# Fitting a nanobody to the ribonuclease P protein

How does a binder settle on a surface that is both charged and oily? On the protein component of ribonuclease P from Bacillota, the site in question combines helices bearing lysine and arginine with strands bearing valine and tyrosine. Burying nonpolar groups is generally favorable, but stripping water from the charges beside them has a cost.

Target sequence: MDYRLDKTRRIINNNEYRLVYKHGKYEVGRLCVLYRMPVAKQKTRIGFVTGKKVGCAVERNRARRLMKEVYRLNQHQIREGYHIVIVGRGPLKDATYERAEKEILYLLRKSKLLV

Starting nanobody (VHH) sequence: EVQLVESGGGVVQPGRSLRLSCAASGFTISDSDMHWVRQAPGKGLEWIGYIDDDGSTDYNPSLKSLVTISRDDSTNTLYLQMNSLRAEDTAIYYCAKERFNLGLPGSVDVLGYWGKGTLVTVSS

Folding the sequences together gives this model.
């Protein structure tokens, strides 16, 4: 079983991020906000974003890797047909894997993104 | 309910300065990341800058030398100071509030609450 999060499963284009923010629905957590937008007949793709509220470049990179790791290990449960963006909030800087996983799974379930 | 009302627009001669105000109600302005955005006739939205809840500012690099964002917490009011105005600064100017204080400078698509805008016309 391969848990790698393939590049074909990542949002790369800035315009695709903008469309998800503009047209997608969101669910809010203490550690992050999850946006999702349905996309007809496409595989689900995801992007991970951190802004200045998370901290310095090192802290933002850690937070992105943490969100990516949570998603990567749970991606087999994810419904197809969506573009998803997870934006880290300030408290994510200091979050453990376990706290981040609990919240991200909760937000995925609330967003009806789990199979 | 969140409300934002811009004022201070009007016709101004090139080279002059202008200060726009944004009266906020329904929330405490110092708890929010607040933005200024403009839209010139026939153009898309252009992000001007923001002031975050800690008072730190960040600006569009192309406008940085011309603008200053400030707020007055006692009156719950956001300000945009613009200097050395030129005809290309003619636009509708909006204040906006981030829904979640995400700290994403330049990203207008995450702004949840917008004022109706105030028109600034720079005419020679």
């Amino acid at each position: 079983m391969d848990y790698r999060l393939d590049k074909t499963r990542r949002i790369i284009n800035n315009n695709e991020y903008r469309l998800v923010y503009k047209h997608g629905k969101y669910e809010v957590g203490r550690l992050c906000v999850l946006y999702r937008m349905p996309v007809a007949k496409q595989k689900t793709r995801i992007g991970f974003v951190t802004g200045k509220k998370v901290g310095c470049a090192v802290e933002r990179n850690r937070a992105r890797r943490l969100m990516k790791e949570v998603y990567r290990l749970n991606q087999h449960q994810i419904r197809e047909g969506y573009h998803i963006v997870i934006v880290g909030r300030g408290p994510l800087k200091d979050a453990t894997y376990e706290r981040a996983e609990k919240e991200i799974l909760y937000l995925l379930r609330k967003s009806k993104l789990l199979v | 309910e969140v409300q934002l009302v811009e004022s201070g627009g009007g016709v101004v001669q090139p080279g002059r300065s202008l200060r726009l105000s944004c009266a906020a109600s329904g929330f405490t302005i110092s708890d929010s990341d607040m933005h200024w955005v403009r839209q010139a006739p026939g153009k898309g939205l252009e992000w001007i800058g923001y002031i975050d809840d800690d008072g730190s500012t960040d600006y569009n690099p192309s406008l940085k030398s011309l603008v200053t964002i400030s707020r007055d917490d006692s009156t719950n009011t956001l300000y945009l100071q613009m200097n050395s105005l030129r005809a290309e600064d003619t636009a509708i100017y909006y204040c906006a509030k981030e829904r979640f204080n995400l700290g994403l400078p330049g990203s207008v698509d995450v702004l949840g609450y917008w004022g109706k805008g105030t028109l600034v016309t720079v005419s020679s």

All structures here are models, so every effect on binding is predicted rather than measured. Numbering runs sequentially along each chain, without an antibody scheme.

At the start, the binder's Asp33 in CDR1 and Asp53 in CDR2 form salt bridges with target Lys53, and the CDR3 loop supplies the remaining contacts. Each trial makes one mutation in the template, the best binder so far.

## Asp33 to Trp

What happens when tryptophan replaces the binder's Asp33, a partner of target Lys53?

Computed binding goes down, and the template stands. The variant has no reliable modeled placement, so the cause is uncertain, though a bulky neutral ring may suit this positive neighborhood less well than an acid.

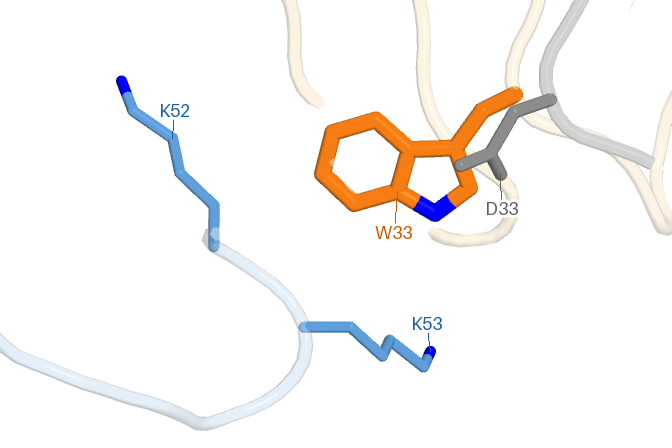
Asp33 to Trp near target Lys52 and Lys53, with the old side chain gray, the new one orange and target residues blue. These views use one predicted model apiece and draw its polar contacts as dashes; the description keeps to bonds found in a majority of the models.

## Ser107 to Tyr

Ser107, in the binder's CDR3, has no consistent contact with the target. What does a tyrosine do here?

It is predicted to improve binding, and this variant becomes the template. The new ring rests against target Tyr21, probably burying helix surface that serine is too short to reach.

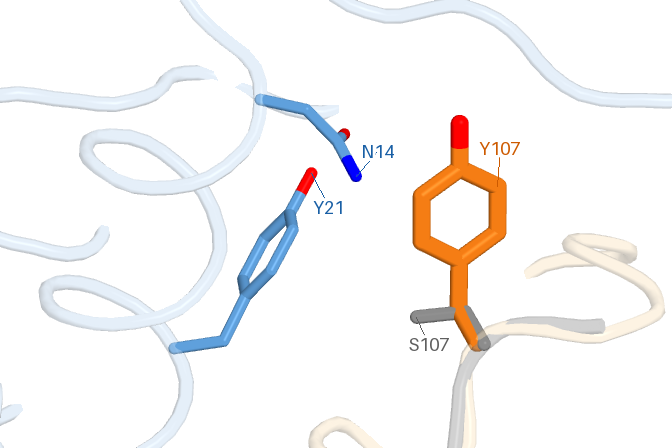
Ser107 to Tyr beside target Asn14 and Tyr21.

## Phe100 to Trp

The binder's Phe100, also in CDR3, lies across the target's strand residues Tyr26, Val28 and Val33. How does a larger aromatic group fare?

Computed binding goes down sharply, so phenylalanine stays. No dependable pose emerges, but one plausible reading is that tryptophan's fused rings do not fit this patch.

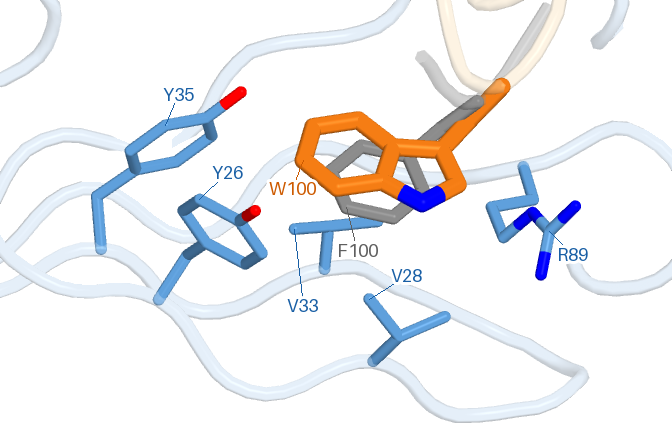
Phe100 to Trp among target Tyr26, Val28, Val33, Tyr35 and Arg89.

## Asp109 to Phe

Asp109 in CDR3 pairs with target Arg18 in the starting design, but in the template it only grazes Arg18, Tyr21 and Lys22. What if it becomes phenylalanine?

The mutation is predicted to impair binding severely and is dropped. The complex cannot be modeled with confidence. Even a loosely placed acid may matter beside positive side chains, and a rigid ring may crowd them.

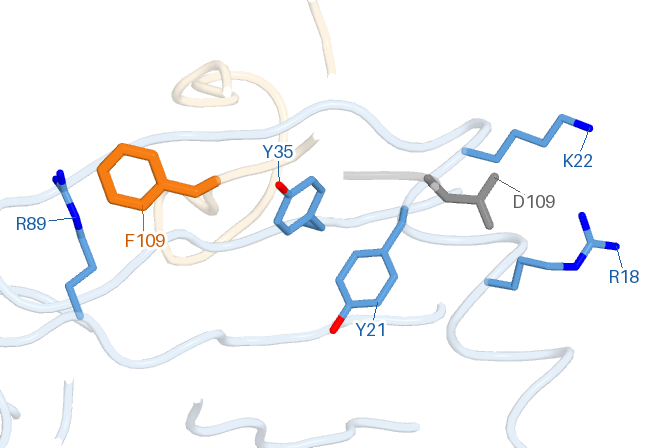
Asp109 to Phe, overlaid on the template's pose, near target Arg18, Tyr21 and Lys22.

## Gly103 to Pro

The backbone of Gly103 in CDR3 hydrogen-bonds to the backbone of target Lys52. What follows from putting proline there?

Computed binding goes far down, and glycine is kept. With no trustworthy pose, the explanation rests on general chemistry: proline lacks an amide hydrogen and restricts the backbone, so it may forbid a loop shape that glycine allows.

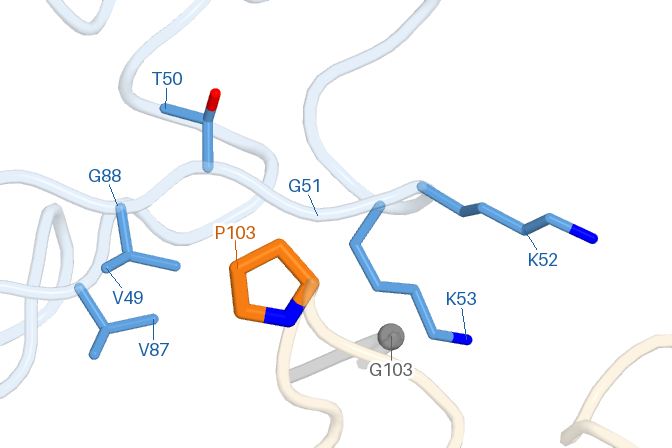
Gly103 to Pro, overlaid on the template's pose, near target Val49 through Lys53 and Val87.

## Arg99 to Ala

Arg99 in CDR3 leans against target Tyr26 and hydrogen-bonds to it. What does trimming it to alanine do?

The trim is predicted to impair binding, so arginine remains. Ala99 holds no lasting contact with the target, suggesting that arginine's grip on Tyr26 is worth having even against a positively charged site.

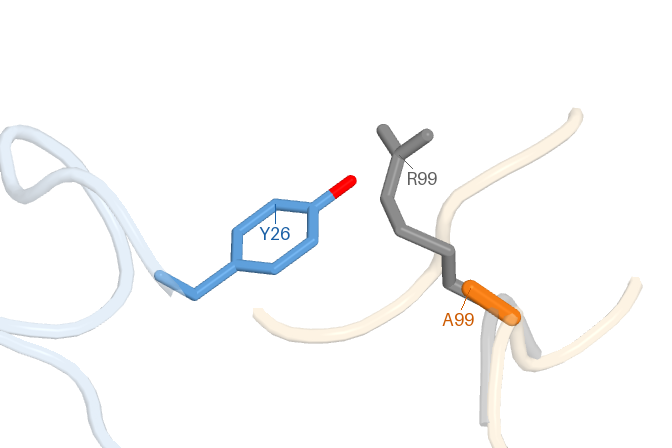
Arg99 to Ala beside target Tyr26.

## Tyr107 to Asp

The binder's Tyr107 rests on target Tyr21. How does a negative charge compare with that ring?

With aspartate, computed binding goes down, and the template keeps tyrosine. Asp107 finds no stable partner, which suggests that this position needs reach and contact area more than charge.

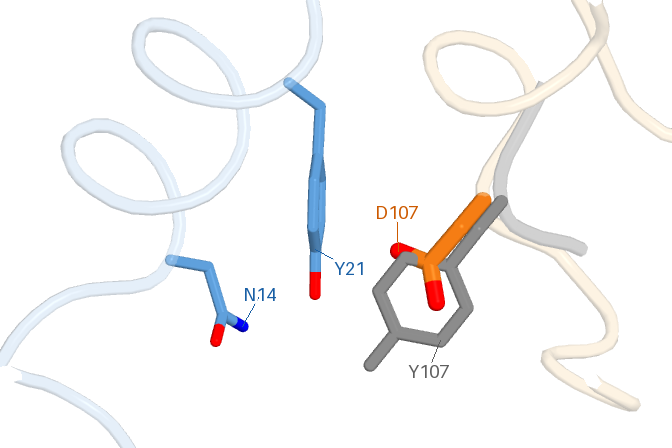
Tyr107 to Asp near target Asn14 and Tyr21.

## Asp109 to Glu

The binder's Asp109 still only brushes target Arg18, Tyr21 and Lys22. Does an extra methylene group matter?

Computed binding goes up, and Glu109 enters the template. It nestles against those same residues and forms a salt bridge with Arg18, presumably thanks to its longer reach.

The loop's other contacts shift too, and may contribute. Binder Leu102 now meets target Val33 and Arg89, and the backbone of binder Gly106 hydrogen-bonds to Arg18. Meanwhile, binder Gly103 loses its bond to target Lys52, and binder Leu104 leaves target Val49.

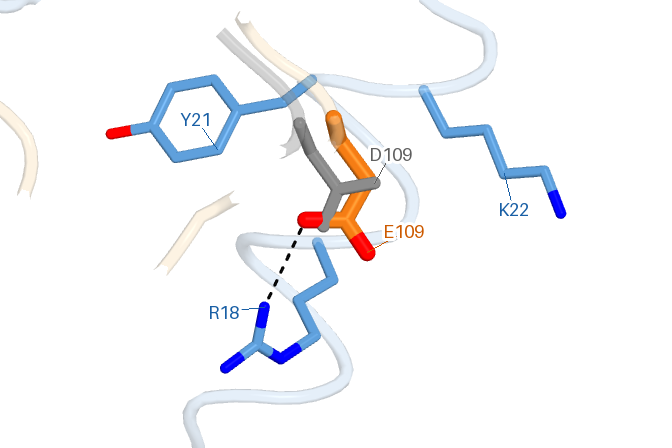
Asp109 to Glu beside target Arg18, Tyr21 and Lys22.

## Val110 to Trp

Val110 in CDR3 touches target Tyr21. What comes of a much larger side chain, tryptophan?

It is predicted to impair binding greatly and is discarded. Trp110 reaches target Tyr21, Tyr35 and Val87, while binder Leu104 regains target Val49 and binder Leu102 loses target Val33. These contacts do not explain the loss; perhaps accommodating the ring strains the loop.

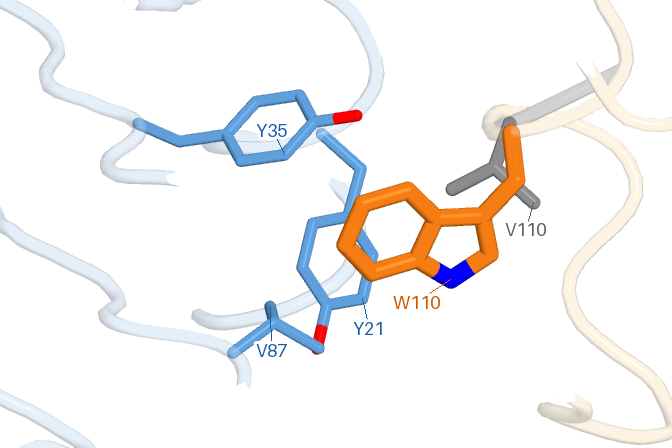
Val110 to Trp among target Tyr21, Tyr35 and Val87.

## Tyr107 to Phe

In the current template, Tyr107 lies against target Asn14, Arg18 and Tyr21 and hydrogen-bonds to Asn14. What happens without its hydroxyl?

Computed binding is about the same, and tyrosine stays. Phe107 loses the hydrogen bond but preserves the packing, so the ring appears to do most of the work.

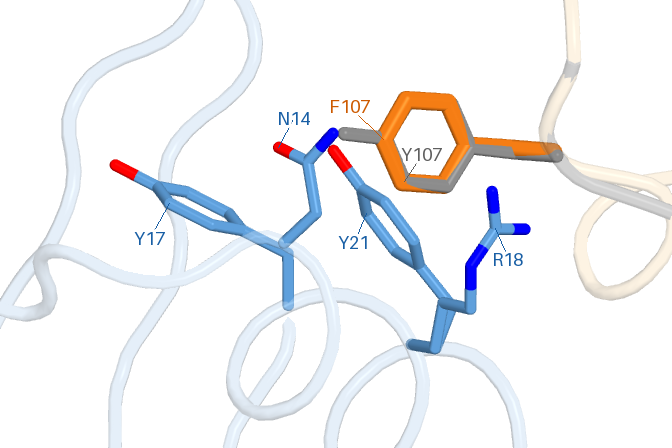
Tyr107 to Phe with target Asn14, Tyr17, Arg18 and Tyr21.

## Phe100 to Ile

How does isoleucine compare with the binder's Phe100 against target Tyr26, Val28 and Val33?

Computed binding goes down steeply, leaving the template unchanged. Ile100 touches the same residues, and binder Pro105 gains contact with target Lys52, so the contacts offer no explanation. Branching next to the backbone may be awkward here.

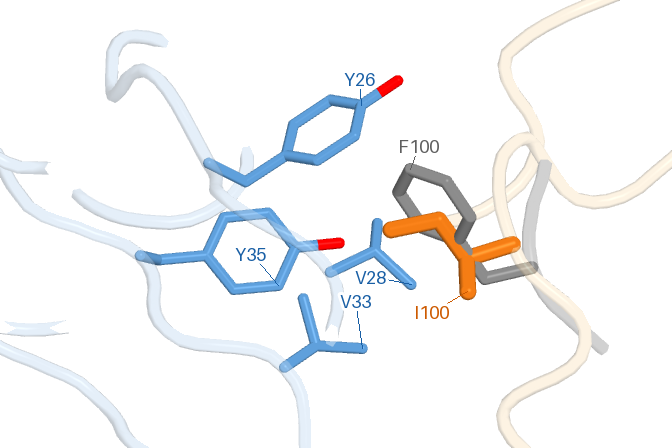
Phe100 to Ile with target Tyr26, Val28, Val33 and Tyr35.

## Phe100 to Asn

And what if small, polar asparagine takes over from the binder's Phe100 on that same tyrosine and valine patch?

Predicted binding holds roughly steady, and the template retains phenylalanine. Asn100 touches only target Tyr26, while binder Tyr107 picks up target Tyr17, which may compensate. Taken together, the variants suggest that avoiding an ill-fitting shape matters more here than being hydrophobic.

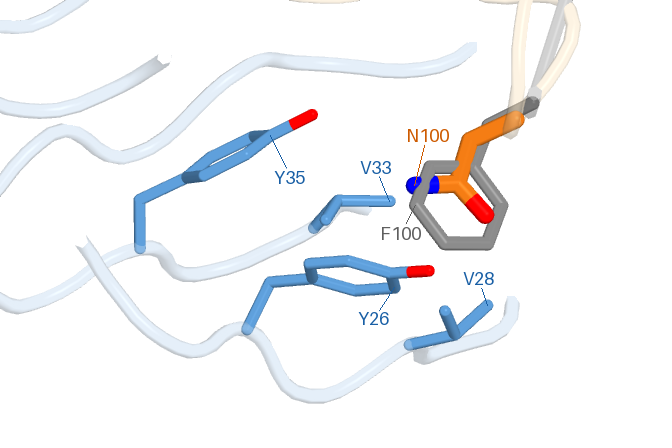
Phe100 to Asn with target Tyr26, Val28, Val33 and Tyr35.

## Val110 to Leu

The binder's Val110 sits against target Tyr21. What does leucine, one carbon larger, change?

This mutation is predicted to improve binding and is carried forward. Leu110 spans target Tyr21 and Tyr35, probably filling nonpolar space with a chain that can adjust its shape. Elsewhere, binder Leu104 returns to target Val49, and binder Leu102 releases target Val33 and Arg89.

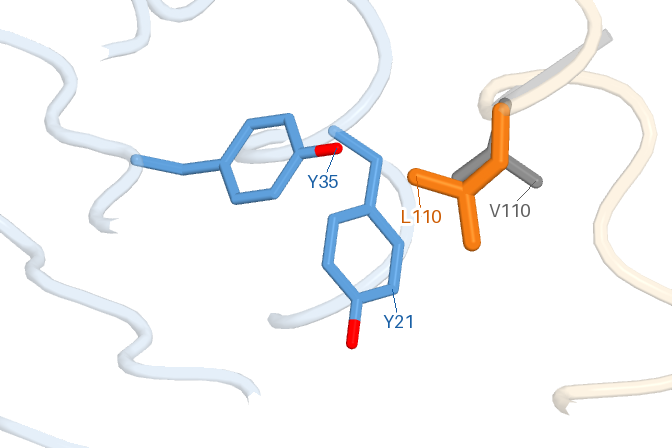
Val110 to Leu beside target Tyr21 and Tyr35.

## Asn101 to Tyr

Asn101 in CDR3 makes only glancing contact with target Lys53. What is the effect of tyrosine?

Computed binding goes down by a wide margin, so asparagine stays. Tyr101 lies along Lys53, and binder Leu104 trades target Val87 for Gly51. The contacts leave the cause unclear, though the ring might disturb the lysine's charged surroundings.

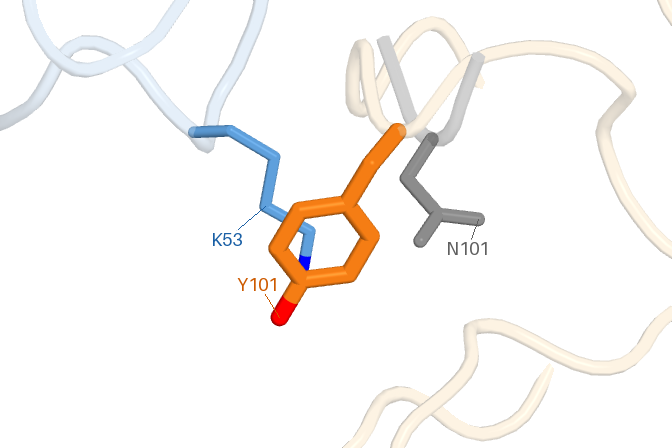
Asn101 to Tyr beside target Lys53.

## Asp33 to Glu

The binder's Asp33 forms a salt bridge with target Lys53. How does a longer acid behave?

There is little change in computed binding, and aspartate is retained. Glu33 has no persistent contact, but binder Asp52 in CDR2 now pairs with Lys53, and binder Leu104 gains target Gly51. Neighboring acids seem able to cover for one another.

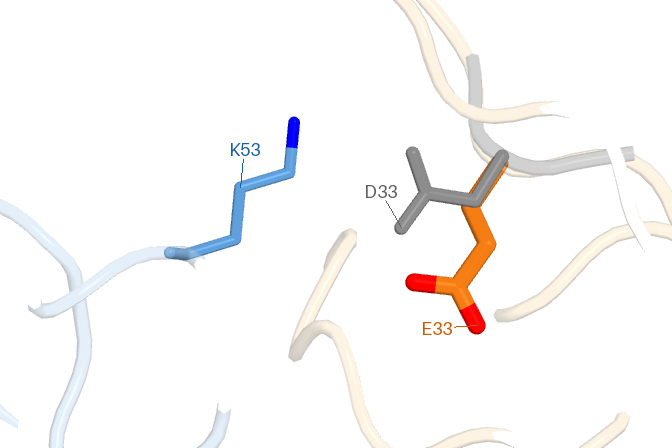
Asp33 to Glu near target Lys53.

## Leu110 to His

The binder's Leu110 contacts target Tyr21 and Tyr35. What does histidine make of these aromatic neighbors?

It is predicted to impair binding heavily, and leucine remains. His110 keeps Tyr21 but loses Tyr35. Since valine also reaches only Tyr21, the likelier problem is a rigid, polar ring in a place suited to aliphatic chains.

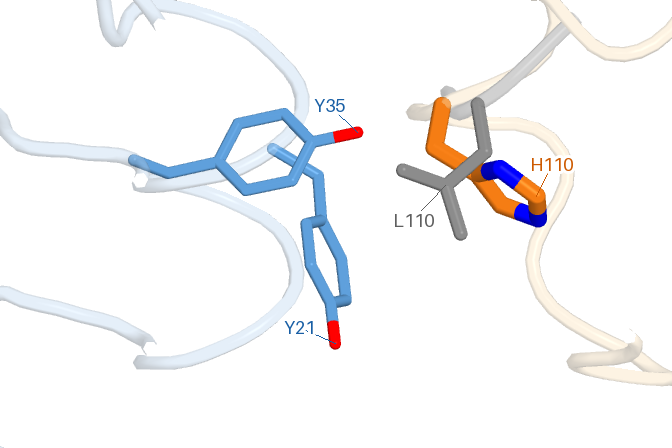
Leu110 to His beside target Tyr21 and Tyr35.

## Glu109 to Trp

The binder's Glu109 lies against target Arg18, Tyr21 and Lys22, with a salt bridge to Arg18. What results from tryptophan in its place?

Computed binding goes down sharply, and glutamate stays. Trp109 touches Arg18 and Lys22 but gives up Tyr21 and the salt bridge. The hydrogen bonds from binder Gly106 and Tyr107 to target Arg18 and Asn14 also vanish, and binder Leu104 swaps target Val87 for Gly51. The acid probably helps hold this stretch of loop in place.

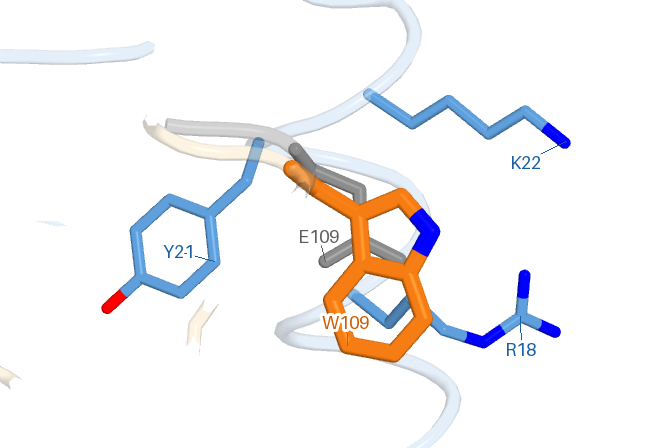
Glu109 to Trp with target Arg18, Tyr21 and Lys22.

## Ser107 to Tyr, Asp109 to Glu and Val110 to Leu together

The best design carries these three mutations. Its computed binding is far above that of the starting nanobody, and its interface is modeled with confidence.

Final sequence: EVQLVESGGGVVQPGRSLRLSCAASGFTISDSDMHWVRQAPGKGLEWIGYIDDDGSTDYNPSLKSLVTISRDDSTNTLYLQMNSLRAEDTAIYYCAKERFNLGLPGYVELLGYWGKGTLVTVSS

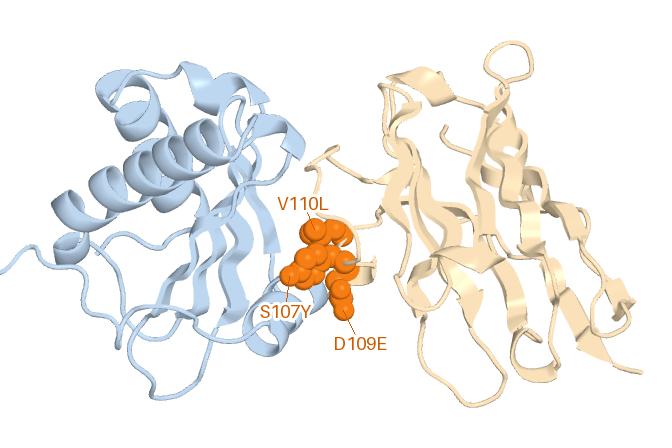
The final complex, with the target pale blue, the binder pale orange and side chains that differ from the start as orange spheres.

What, then, does this target want? Around its Arg18 and Tyr21, the predictions favor an aromatic ring at binder position 107, an acid with glutamate's reach at 109, and a medium aliphatic chain at 110, where leucine also reaches target Tyr35.

On the strands, they favor keeping binder Arg99 against target Tyr26 and phenylalanine at position 100, although asparagine does about as well. Binder Leu102 and Leu104 cover target valines but are untested, and the glycine between them is preferred to proline. Binder acids at 33, 52 and 53 meet target Lys52 and Lys53, with glutamate tolerated at 33.

The predictions argue against tryptophan at binder positions 33, 100, 109 and 110, and against isoleucine at 100, tyrosine at 101, aspartate at 107, phenylalanine at 109 and histidine at 110. They favor side chains matched in length, shape and charge to their neighbors over those that simply touch more of the target.